Side-chain swaps in a nanobody against a DUF4258 protein

The target, a DUF4258 domain-containing protein from Flavobacteriaceae: MKYILNYKRSPHFEERLRARHIDPFLVSLCLGKGVAVPKRSQRVEFTLSKECIMNAIRQGYILAGDCLCITSLTVVTKRRMLITVFAKFGDTGIAN

The starting nanobody (VHH), numbered sequentially along its chain: QVQLVESGGGLVQAGGSLRLSCAASGSISSNYLMGWYRQAPGKQRELVATIDSGGSTYYADSVKGRFTISRDNAKNTVYLQMNSLKPEDTAVYYCRHGQFVGGDFYSYWGQGTQVTVSS

The site centred on a target helix bearing P24, F25, S28 and L29, with D23 just before it. Around it lay the N-terminal stretch from K2 to R9, a helix bearing E14, L17 and R18, and a loop bearing Y61 to L63. All structures and outcomes here were computed, and no experiment backs any statement about binding. Each round tested one swap in the incumbent, the best design up to that point.

Round 1. The first swap was F to Q at position 100 in CDR3, where the ring had rested against target L5, S28 and G32. It rendered the binder more potent in the prediction and was kept. Q100 touched target I4 and hydrogen-bonded to the backbone of target Y3, while binder F105 gained target L5. An amide probably suited the exposed backbone of this stretch better than a ring did.

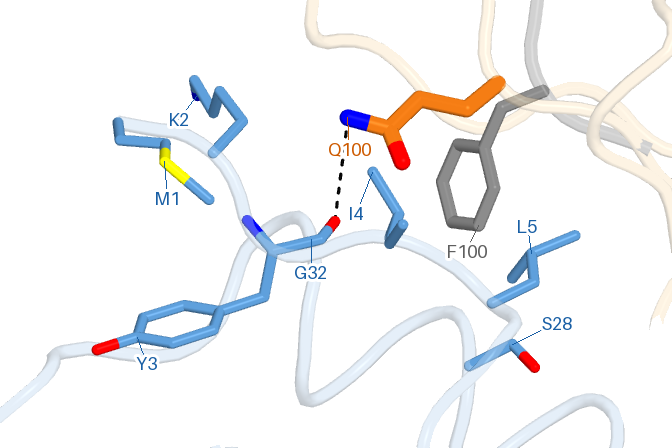
F to Q at position 100 near target Y3, I4 and L5, with the old side chain gray, the new one orange and target residues blue. These views use one predicted model apiece and draw its polar contacts as dashes; the text goes by what most predictions agree on, which may be fewer bonds.

Round 2. Next came R to L at position 96 in CDR3. The arginine had formed a salt bridge with target D23 and touched target F25 and Y61. Against the incumbent, the variant lost heavily on predicted affinity, and it could not be placed reliably. Leucine presumably lacked the reach and polar tip this spot required.

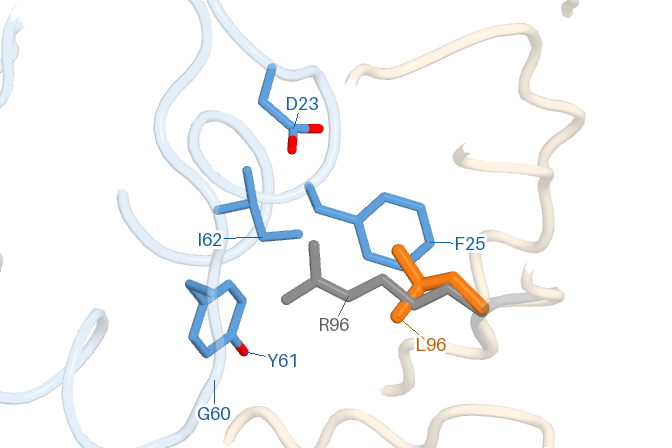
R to L at position 96, overlaid on the incumbent's pose near target D23, F25 and Y61.

Round 3. In CDR2, D to N at position 52 altered a residue that had paired with target R9. Under this swap, the modelled interaction was strongly disfavoured, and no dependable complex emerged. Asparagine keeps the shape but drops the charge, suggesting that the salt bridge mattered in this incumbent.

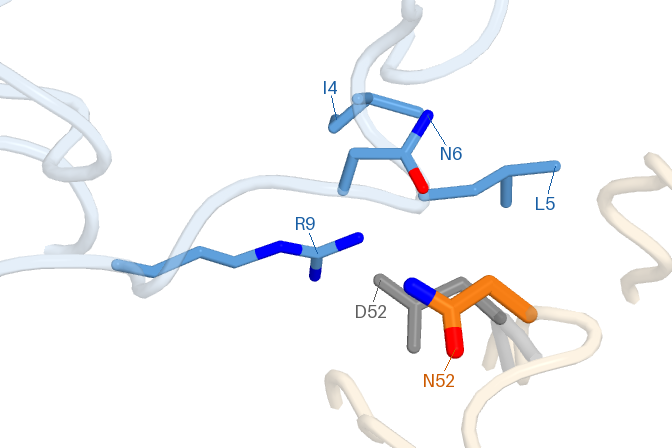
D to N at position 52, near target N6 and R9.

Round 4. Y to W at position 58 enlarged a CDR2 ring that had lain against target L17, R18 and P24. Benchmarked against the incumbent, the variant ranked far lower for predicted binding, with no trustworthy placement. The double ring may have been too large for the space between the helices.

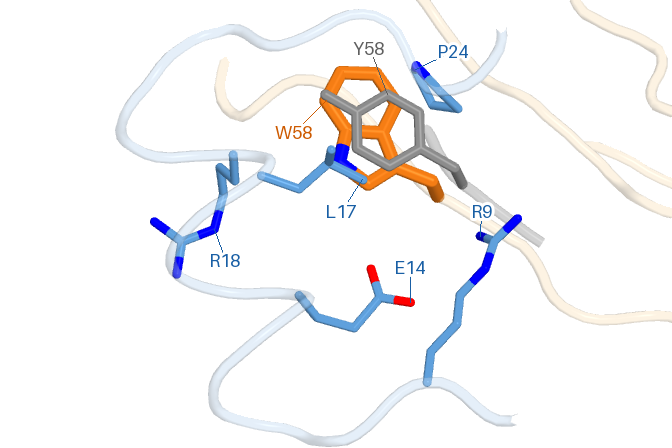
Y to W at position 58, near target L17, R18 and P24.

Round 5. S to Y at position 56 replaced a small CDR2 residue that had touched target R9. Per the model, this probably boosted affinity, and the variant became the incumbent. Y56 contacted target R9 and E14 and hydrogen-bonded to the R9 backbone, although binder F105 let go of target L29. Tyrosine likely helped by offering both a broad face and a hydroxyl to this polar patch.

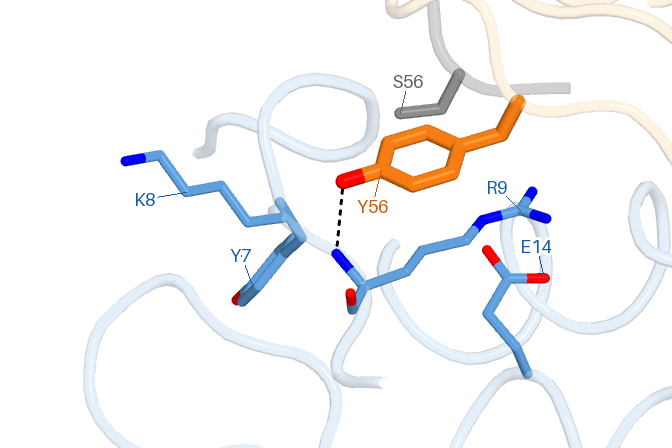
S to Y at position 56, near target K8, R9 and E14.

Round 6. G to Y at position 102 added a ring at a CDR3 site with no lasting target contact. The swap made the binder less potent in the model and was dropped. The tyrosine found no steady partner either. Binder Y37 lost its packing with target D23, and binder S107 traded target F25 for Y61, so removing a flexible glycine may have disturbed the loop.

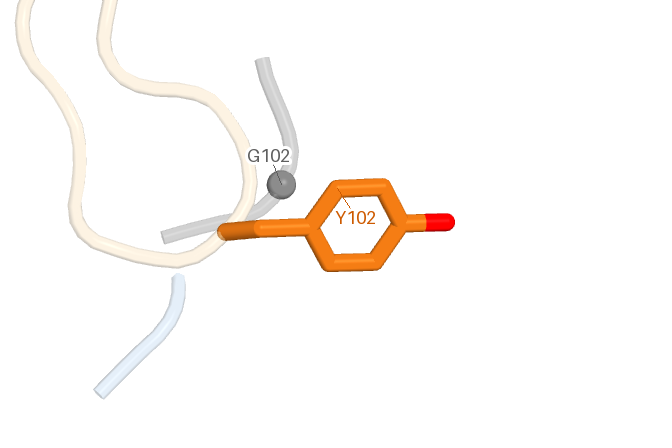
G to Y at position 102, with no target residue close enough to draw.

Round 7. R to H at position 96 changed the CDR3 arginine, whose only steady contact was now target F25. Against the incumbent, the variant lost by a wide margin on computed affinity, and its placement was uncertain. Histidine is shorter and mostly neutral, so it probably could not stand in for arginine.

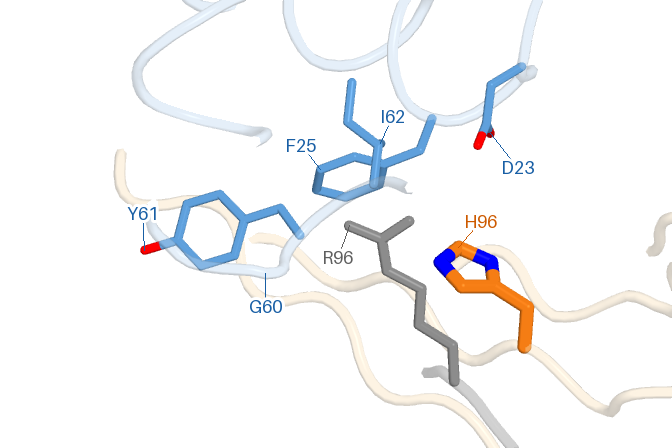
R to H at position 96, near target D23, F25 and Y61.

Round 8. R to L at position 96 was tried again, now with binder Y56 present and the arginine resting on target F25. The interaction was predicted to be strongly disfavoured, again without a credible complex. A hydrophobic neighbour for F25 was apparently not enough.

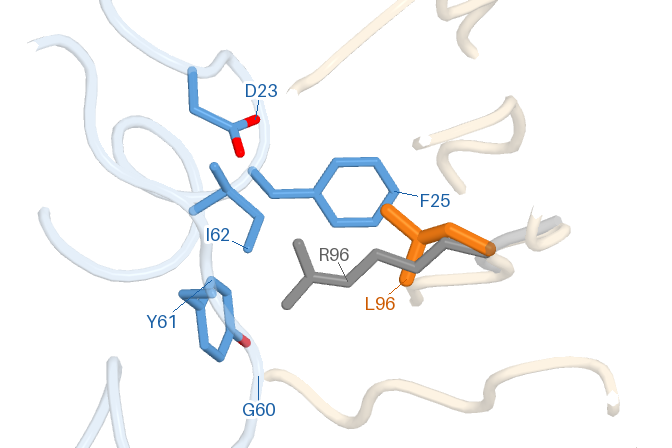
R to L at position 96, superimposed on the incumbent's pose beside target D23, F25 and Y61.

Round 9. R to D at position 96 reversed the charge of that same neighbour of target F25. The variant ranked far below the incumbent for modelled binding and found no reliable position. An acid could have repelled target D23, but neutral replacements had also failed, which pointed to a need for arginine's length and positive charge.

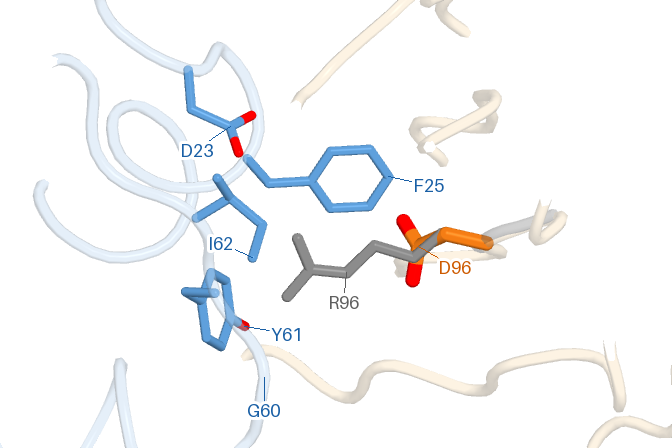
R to D at position 96, overlaid on the incumbent's pose near target D23, F25 and Y61.

Round 10. S to T at position 107 added a methyl group to a CDR3 residue touching target F25. According to the model, affinity probably rose, and the swap was carried forward. T107 reached both target F25 and Y61, so the methyl plausibly filled a small gap beside the two rings.

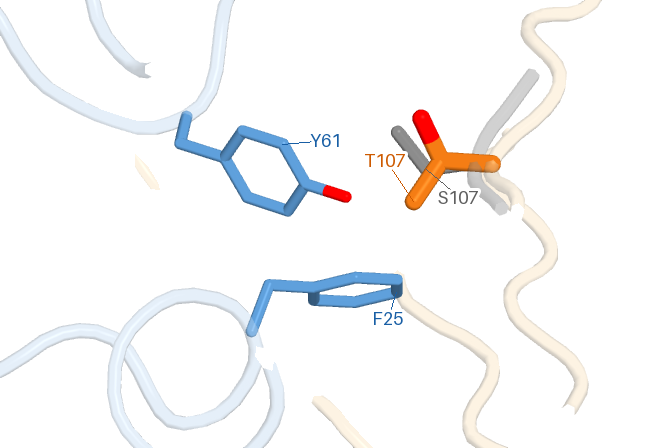
S to T at position 107, near target F25 and Y61.

Round 11. G to L at position 54 gave a side chain to a CDR2 site without a stable target contact. This rendered the binder more potent in the prediction, making a new incumbent. L54 lay along target N6, Y7 and K8, the backbone of binder T57 hydrogen-bonded to target R9, and binder Y37 gained target L63. The added contacts apparently outweighed the loss of binder N31's contact with target L5 and of binder D52's salt bridge, which was thus not always essential.

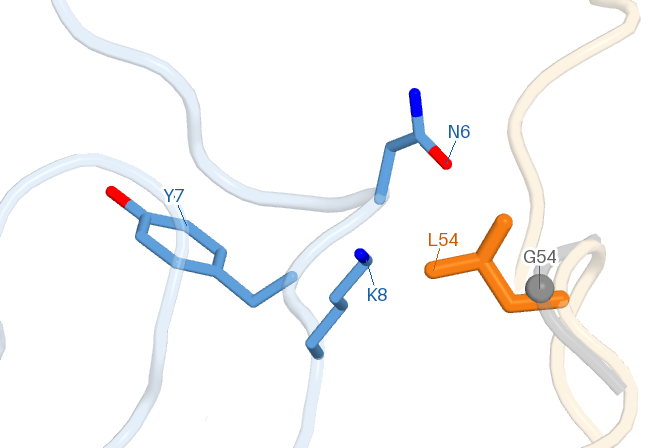
G to L at position 54, near target N6, Y7 and K8.

Round 12. F to A at position 105 removed a CDR3 ring nestled among target I4, L5, F25 and S28. Against the incumbent, the variant lost on predicted affinity. A105 touched target Y3 and Y61 instead, binder Q100 lost a hydrogen bond to the target K2 backbone, and binder T107 shifted from target F25 to Y61. The ring had probably anchored the loop in a largely hydrophobic hollow.

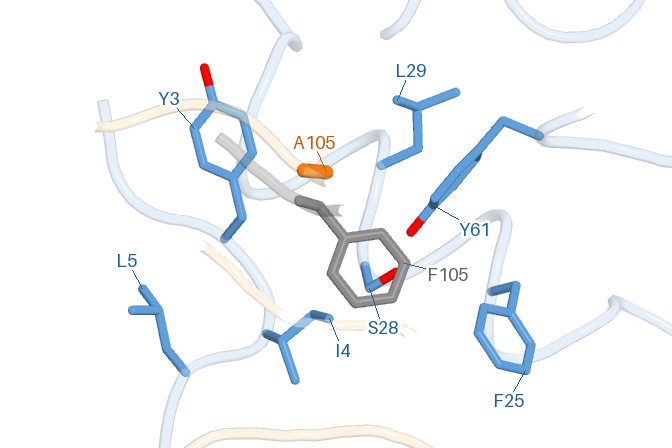
F to A at position 105, near target I4, L5, F25 and S28.

Round 13. G to W at position 98 replaced a CDR3 glycine that had only grazed target L5 and F25. Under this swap, the computed interaction was heavily disfavoured. W98 contacted target F25, S28, L29 and I62, but binder F105 left F25 for target G32 and K33, and binder N31 and L54 lost target N6 and K8, respectively. The new bulk seemed to displace a better arrangement.

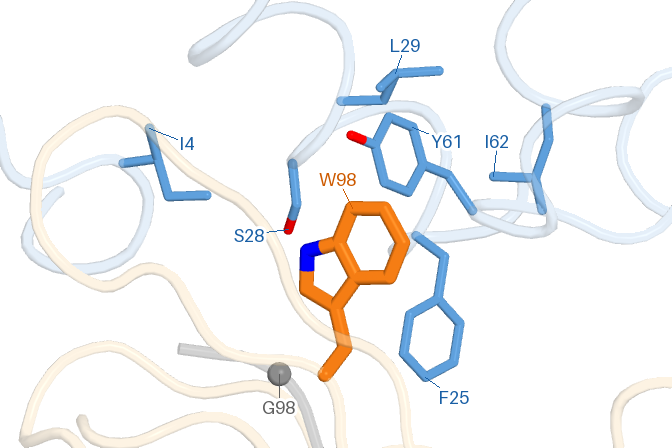
G to W at position 98, near target F25, S28, L29 and I62.

Round 14. In CDR1, N to R at position 31 lengthened a residue touching target N6. The variant ranked about equally with the incumbent for predicted binding and was not kept. R31 touched target L5 as well as N6, and binder Q100 gained packing and a hydrogen bond at L5. The contacts did not explain why no benefit followed.

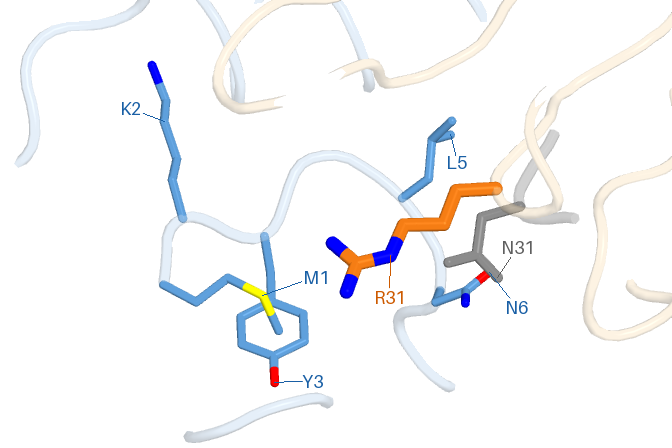
N to R at position 31, near target L5 and N6.

Round 15. Y to F at position 58 removed the hydroxyl from the CDR2 ring against target L17, R18 and P24. Per the model, affinity was probably about unchanged, so the tyrosine stayed. F58 kept target L17 and P24 and exchanged R18 for H21. Together with the tryptophan result, this suggested that ring size mattered more than the hydroxyl.

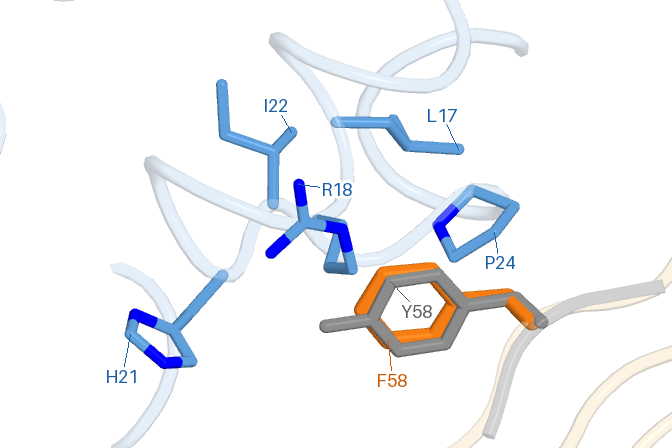
Y to F at position 58, near target L17, R18, H21 and P24.

Round 16. S to H at position 53 enlarged a CDR2 residue that had just brushed target N6. The swap left the binder about as potent in the prediction, and the incumbent stood. H53 lay against N6 and hydrogen-bonded to it, and binder R96 gained target Y61. However, binder N31 lost N6, and binder Y37 and R45 lost target L63, so gains and losses may have cancelled.

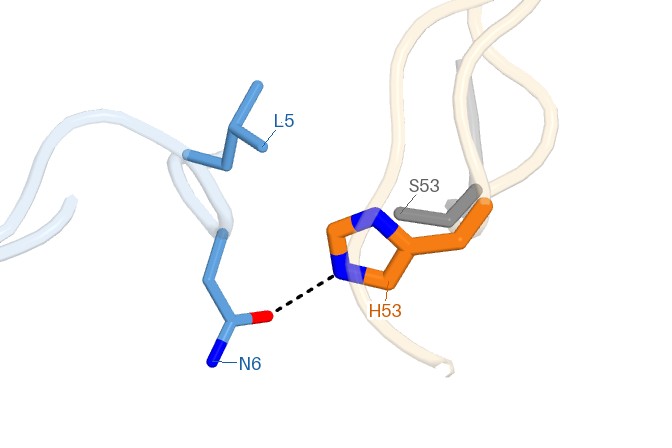
S to H at position 53, near target L5 and N6.

Round 17. T to I at position 50 changed a CDR2 residue seated against target P24 and F25. Against the incumbent, the variant lost badly on modelled affinity, with no convincing bound arrangement. Isoleucine is larger and lacks the hydroxyl, and either difference could have upset a close fit.

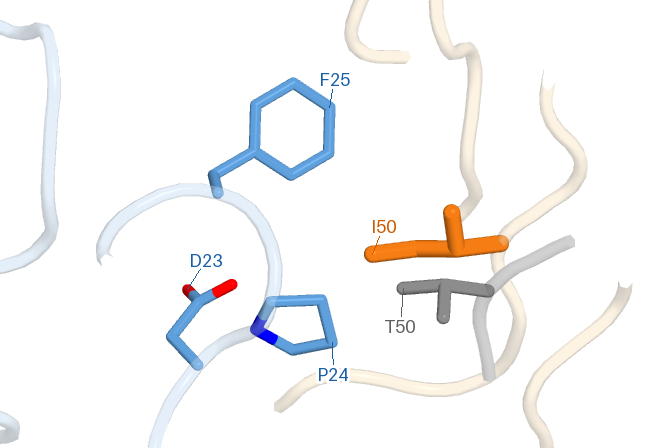
T to I at position 50, near target D23, P24 and F25.

Round 18. G to I at position 98 put a branched side chain where the CDR3 glycine had skimmed target L5 and F25. The predicted interaction was strongly disfavoured, and the binder could not be positioned with any certainty. As with tryptophan, the loop seemed to need the space or backbone freedom that glycine allows.

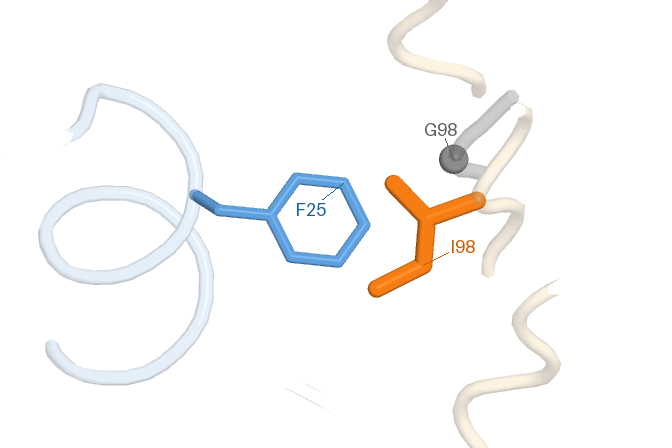
G to I at position 98, near target F25.

Round 19. D to S at position 104 changed a CDR3 acid that had formed a salt bridge with target K33. The variant ranked about level with the incumbent for computed binding and was not adopted. S104 made only a glancing contact with target I4. The lost bridge had probably contributed little, as is common for charge pairs exposed to water.

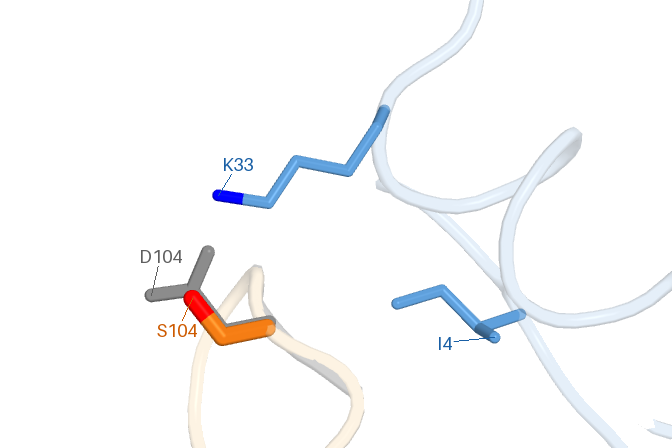
D to S at position 104, near target I4 and K33.

The best design overall carried L54, Y56, Q100 and T107. It ranked far above the start for predicted binding, with a confidently modelled interface.

Its sequence: QVQLVESGGGLVQAGGSLRLSCAASGSISSNYLMGWYRQAPGKQRELVATIDSLGYTYYADSVKGRFTISRDNAKNTVYLQMNSLKPEDTAVYYCRHGQQVGGDFYTYWGQGTQVTVSS

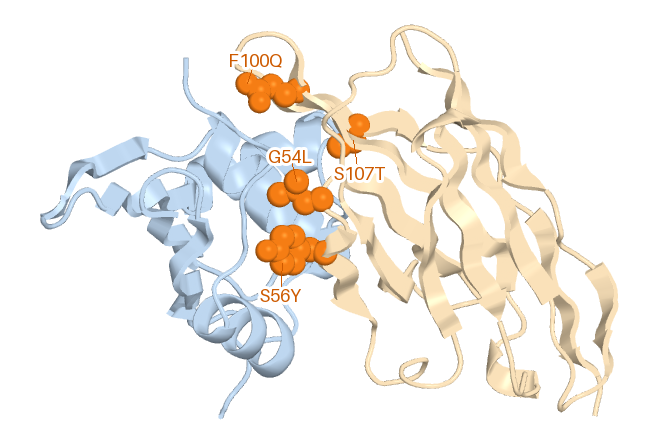
The whole final complex, with the target pale blue, the binder pale orange and side chains that differ from the start as orange spheres.

The predictions favoured a close fit around target P24 and F25, built from binder L33, Y37, T50, R96 and F105, with Y37 also hydrogen-bonding to target D23. Position 96 called for arginine, 50 for threonine rather than isoleucine, 105 for a large hydrophobic ring and 58 for a single aromatic ring. Threonine suited 107 better than serine.

The other predicted gains came along the target's N-terminal stretch, from an amide at binder position 100 to bond with the backbone, a leucine at 54 to cover target N6 to K8, and a tyrosine at 56 to meet target R9. Binder positions 31, 53 and 104 tolerated the swaps tried without improving. The predictions argued against bulk at binder glycines 98 and 102, against tryptophan at 58, and against neutralising binder D52 while it paired with target R9. New contacts appeared to be of little value when they displaced those already holding the interface together.